# A nanobody against the ribonuclease P protein

The surface this nanobody covers spans a helix, several strands and their neighbouring loops, with hydrophobic side chains bordered by lysines. It belongs to the protein component of ribonuclease P from a bacterium of the Terrabacteria group.

Target: MNKQYRVKRNEDIEAILKKKDSYSNKYFVVYKKENHEANNFRYAISVGKKIGNAVIRNKVKRQLRSAIDSILLPTSKMDVFVVAKKSILDISYAEMVKQLIYMFNKLNIENKGAKL

Starting nanobody: QVQLVESGGGSVQAGGSLRLSCAASGNIDDDYMFGWFRQAPGKEREGVAALIRLADFAYYADSVKGRFTVSLDNAKNTVYLQMNSLKPEDTALYYCAAVRAGRGRNPLDPEDLDYWGQGTQVTVSA

All structures and binding outcomes here are computed, not measured. Numbering is sequential along each chain, not by an antibody scheme. Each candidate adds swaps to the running best, initially the starting nanobody.

## CDR2 and the charged rim

Do Asp56Gly and Tyr59Phe, both in CDR2, make the nanobody a weaker binder?

Result: Yes, far weaker by prediction, with no reliable pose. Tyr59 lies against the target helix at Glu14, Leu17 and Lys18, while Asp56 grazes target Lys49. Losing the hydroxyl or loosening the loop with glycine could be responsible.

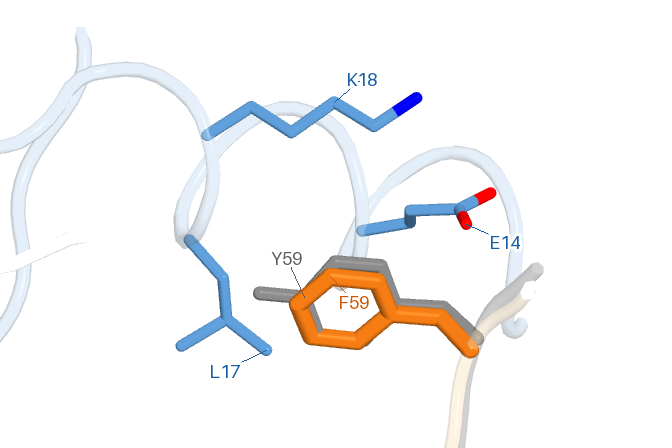
Tyr59Phe beside target Glu14, Leu17 and Lys18, with the old side chain gray, the new one orange and target residues blue. Only one of the repeated predictions is pictured each time, with dashes for its possible hydrogen bonds; a bond that most other predictions lack is treated as absent in the text.

Does binding rise after Leu54Ile in CDR2 and Asp112Tyr in CDR3?

Result: No, predicted binding falls sharply, and the pose becomes uncertain. Leu54 rests on target Val83 and Lys85, and Asp112 forms a salt bridge with target Lys20. Tyrosine cannot supply that charge, and isoleucine's earlier branch may fit poorly.

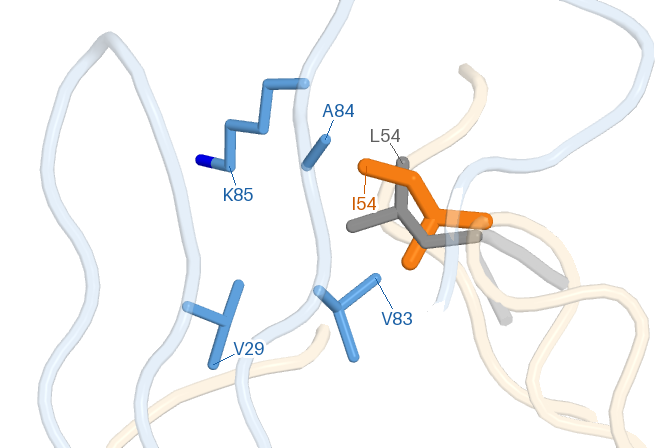
Leu54Ile with target Val29, Val83, Ala84 and Lys85.

Which binds more strongly, the running best or a candidate with Asp31Ser in CDR1 and Asp56Asn in CDR2?

Result: The running best is predicted to, and the candidate has no dependable pose. Both swaps remove negative charge near target lysines, which plausibly matters most where Asp31 pairs with target Lys85.

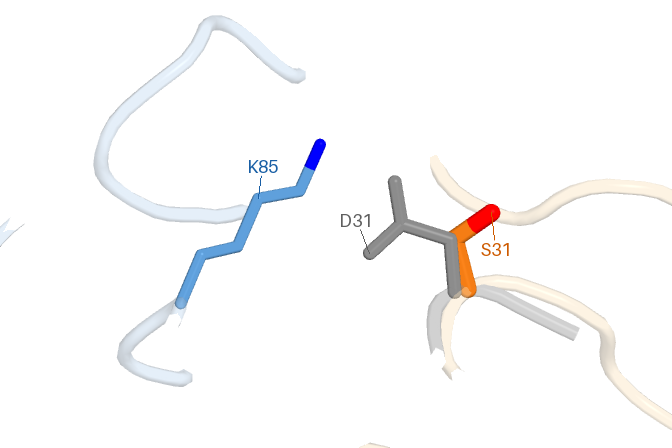
Asp31Ser with target Lys85.

Is the version with Asp31Glu in CDR1, Arg53Ile in CDR2 and Asp109Glu in CDR3 a better binder?

Result: Yes, it is predicted to be, and it becomes the running best. The glutamates preserve the salt bridges to target Lys85 and Lys20, and Glu31 adds packing against Lys85. Ile53 makes no lasting contact, but removes a positive charge near target Lys50, probably easing repulsion. Elsewhere, binder Ile52 meets target Leu17, and target Lys50 trades its salt bridge with binder Asp30 for a hydrogen bond with Asn74. No single swap can be credited.

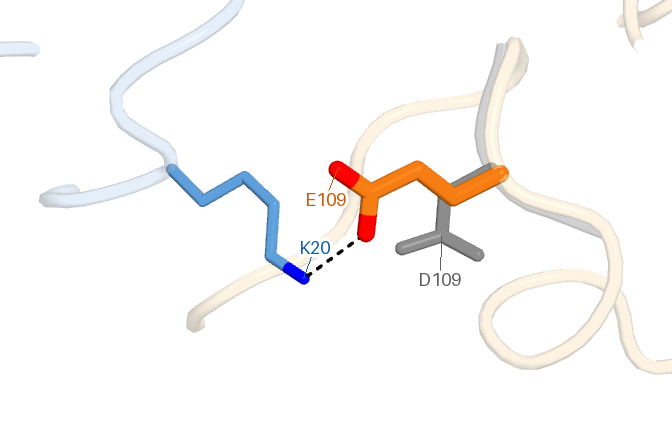
Asp109Glu with target Lys20.

With Glu31Asp in CDR1 and Val99Arg in CDR3, does the nanobody hold on as well?

Result: No, its modelled hold is much poorer, and no trustworthy pose emerges. Aspartate at 31 already reached target Lys85 in the starting design, so suspicion falls on Arg99. It puts bulk and charge where valine has no consistent target contact, perhaps disturbing the loop.

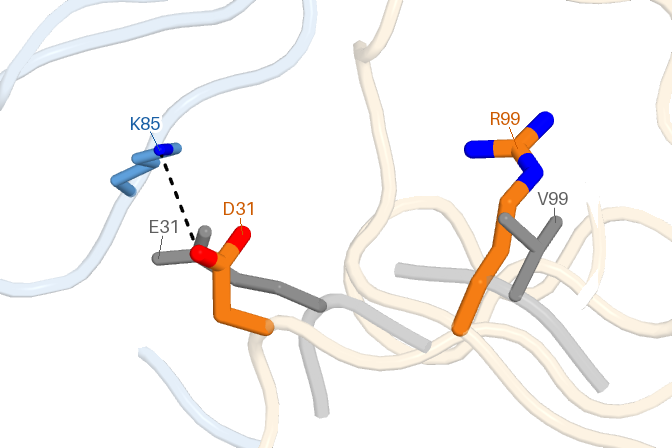
Glu31Asp and Val99Arg with target Lys85.

## The strands and the Lys20 loop

What do Leu54Gly in CDR2 and Gly104Lys in CDR3 do to binding?

Result: They severely impair predicted binding and leave the pose unresolved. Glycine removes the side chain that leans on target Lys85. Gly104 makes a backbone-to-backbone hydrogen bond with target Lys20, and lysine there may strain the loop or repel that residue.

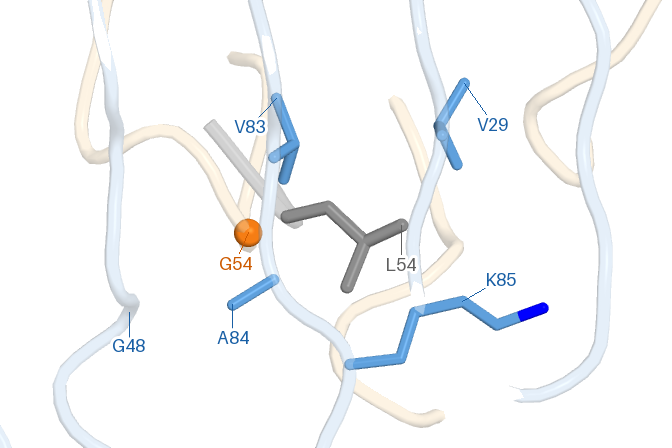
Leu54Gly with target Val29, Gly48, Val83, Ala84 and Lys85.

Do Met33Thr in CDR1 and Arg103Tyr in CDR3 weaken binding?

Result: No, computed binding is far stronger, making this the running best. Arg103 only brushes target Ser22 and Tyr23, whereas Tyr103 lies against Ser24, Val29 and Lys85 and hydrogen-bonds to Ser22 through backbone. An uncharged ring plausibly suits this partly hydrophobic, lysine-edged spot, though Thr33, which drops methionine's faint contact with target Tyr31, may contribute. Binder Leu54 regains target Val83, while the hydrogen bonds of Gly102 and Gly104 and the packing of Glu31 disappear.

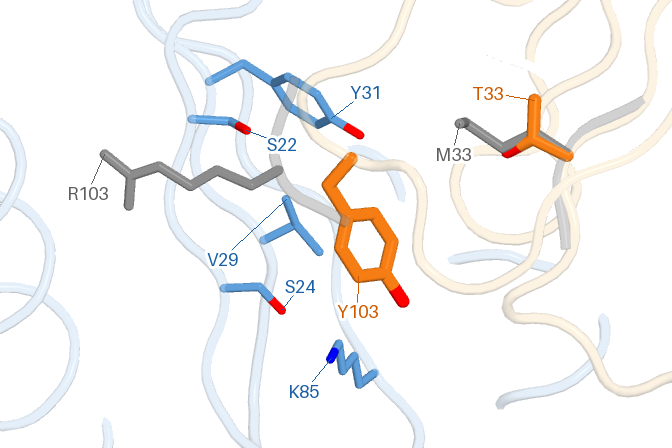
Arg103Tyr and Met33Thr with target Ser22, Ser24, Val29, Tyr31 and Lys85, the old binder laid onto the new pose.

Does binding rise with Ile53Val in CDR2 and Glu109Asp in CDR3?

Result: No, it is expected to fall. Neither residue at 53 keeps a target contact, and either acid at 109 pairs with target Lys20. Binder Tyr103 loses its packing on target Lys85, so the shorter side chains may act indirectly.

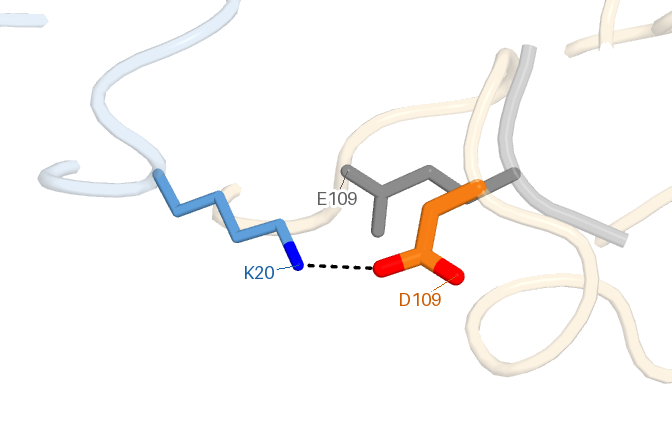
Glu109Asp with target Lys20.

How does a candidate with Asp29Asn in CDR1 and Asn106Asp in CDR3 rank against the running best?

Result: They look equivalent in the prediction, so the running best stays. Position 29 loses a marginal touch on target Lys50, while Asp106 settles against target Lys20, which Asn106 only skims. Binder Glu31 regains packing on target Lys85, but Tyr103 slips off Val29 and Lys85. Gains and losses may cancel.

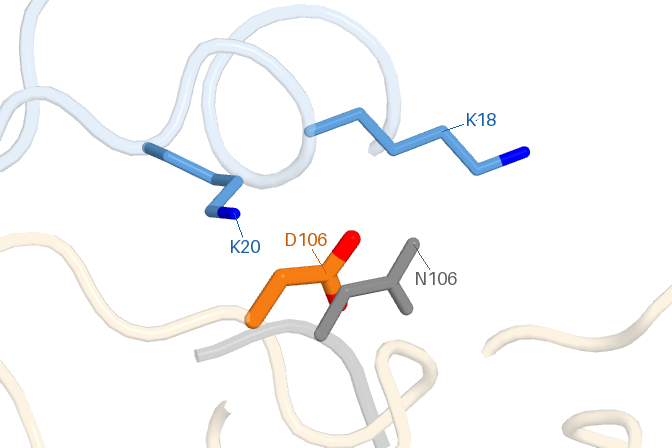
Asn106Asp with target Lys18 and Lys20.

## The hydrophobic patches and surrounding loops

Is the candidate with Leu54Lys and Phe57Met in CDR2, plus Tyr103Leu in CDR3, a better binder?

Result: No, it is predicted to be much poorer, with no credible pose. Phe57 covers the target helix at Asn10, Ile13, Glu14 and Leu17, and Tyr103 covers the strands. Both rings go, while Lys54 would bring like charge toward target Lys85. Any of these could hurt.

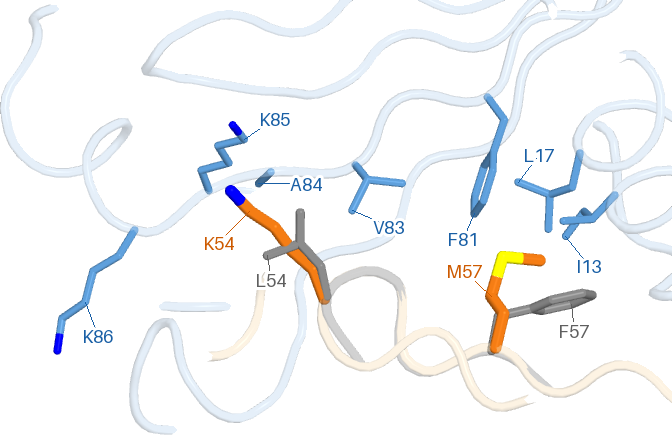
Phe57Met and Leu54Lys, laid onto the earlier design's pose, with target Ile13, Leu17, Phe81, Val83, Ala84, Lys85 and Lys86.

Does the nanobody hold on as well with Leu54Phe in CDR2 and Arg105Asn in CDR3?

Result: No, the computed hold is far weaker and the pose doubtful. Arg105 hardly reaches target Lys20, so a likelier cause is phenylalanine crowding leucine's place against target Val83 and Lys85.

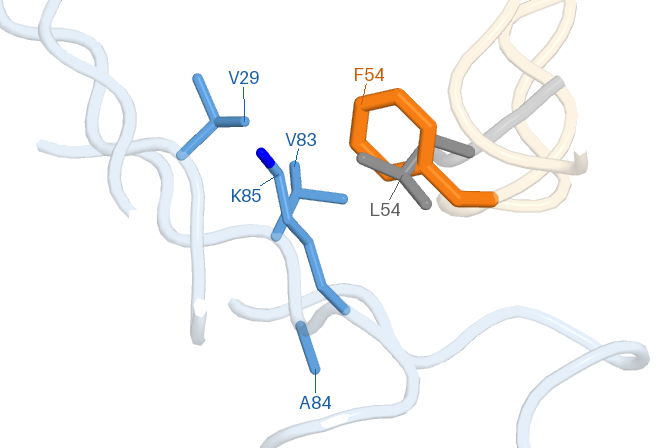
Leu54Phe with target Val29, Val83, Ala84 and Lys85.

What is the effect of Phe57Met in CDR2 with Asp112Gln in CDR3?

Result: Predicted binding is greatly impaired, and the nanobody cannot be placed reliably. Flexible methionine may cover the target helix less well than a flat ring, and neutral glutamine cannot keep the salt bridge to target Lys20.

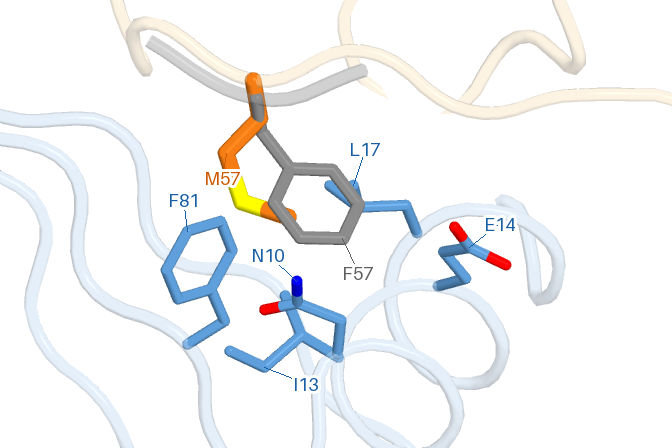
Phe57Met with target Asn10, Ile13, Glu14, Leu17 and Phe81.

Do Ile52Tyr in CDR2 and Tyr103Phe in CDR3 make a weaker binder?

Result: Yes, weaker in the model. Tyr52 touches target Leu17 as isoleucine does. Phe103, however, sits on target Ser22 and Tyr23, giving up Ser24, Val29, Lys85 and the backbone hydrogen bond. The hydroxyl may help position the ring, or the bulkier Tyr52 may shift the fit.

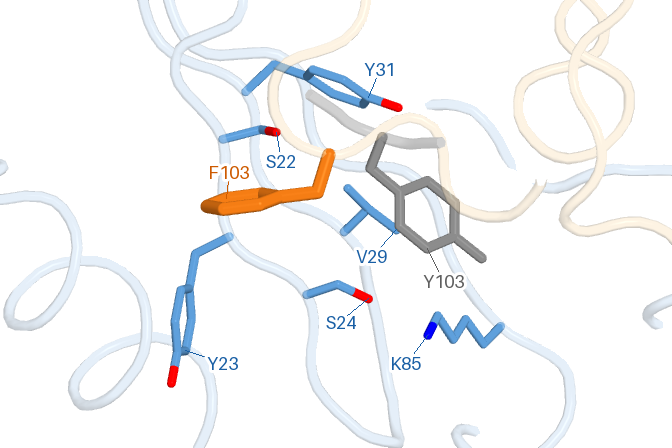
Tyr103Phe with target Ser22, Tyr23, Ser24, Val29, Tyr31 and Lys85.

Does binding rise after Arg100Tyr and Ala101Arg, both in CDR3?

Result: Yes, predicted binding rises, and this candidate becomes the running best. Neither position touches the target consistently before or after, so contacts do not explain the gain.

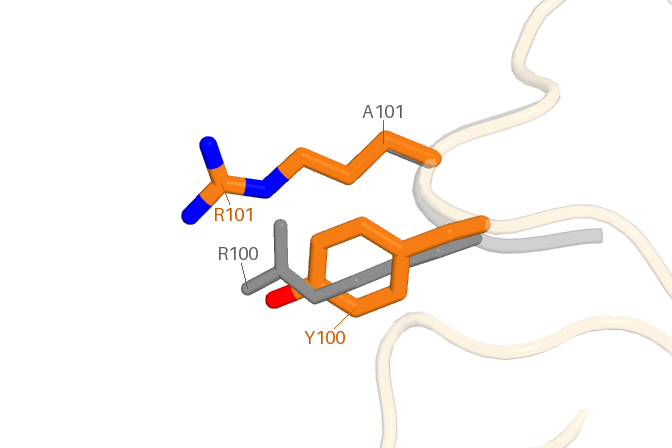
Arg100Tyr and Ala101Arg, with no target residue close enough to draw.

Which binds more strongly, the running best or its variant with Leu54Val and Tyr59Met in CDR2?

Result: The running best appears stronger in the prediction. Met59 keeps tyrosine's contacts with target Glu14, Leu17 and Lys18. Val54 keeps target Val83 but loses Lys85, suggesting it is too short, though the missing ring at 59 may also count.

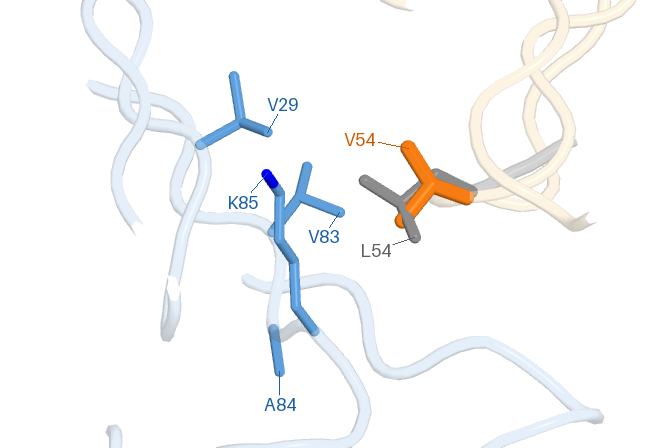
Leu54Val with target Val29, Val83, Ala84 and Lys85.

## The whole interface

The best design carries Asp31Glu, Met33Thr, Arg53Ile, Arg100Tyr, Ala101Arg, Arg103Tyr and Asp109Glu. It is predicted to bind far better than the start, with a confidently modelled interface.

Final nanobody: QVQLVESGGGSVQAGGSLRLSCAASGNIDDEYTFGWFRQAPGKEREGVAALIILADFAYYADSVKGRFTVSLDNAKNTVYLQMNSLKPEDTALYYCAAVYRGYGRNPLEPEDLDYWGQGTQVTVSA

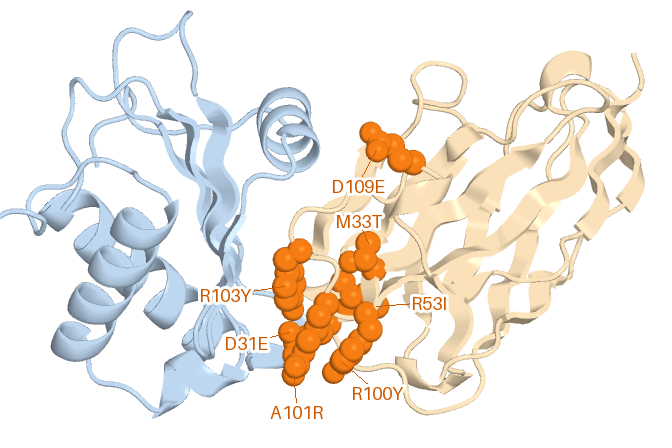
The final complex, with the target pale blue, the binder pale orange and side chains that differ from the start as orange spheres.

What does this target want from a binder?

The predictions favor a hydrophobic and aromatic centre. Binder Phe57, Tyr59 and Ile52 cover the helix around target Leu17, Leu54 and Ala55 sit on Val83, and Tyr103 spans Ser24, Val29 and Lys85. Backbone hydrogen bonds join binder Ala55 to target Ser46 and Gly104 to Ser22.

At the rim they favor complementary charges: binder Glu31 for target Lys85, Glu109 and Asp112 for Lys20, and framework Lys65 for Glu14. Near target Lys50, they favor an uncharged residue at binder position 53.

They argue against replacing Leu54, removing the rings at 57, 59 or 103, or neutralizing the acids at 31 and 112. Because every swap comes with others, these preferences remain inferences.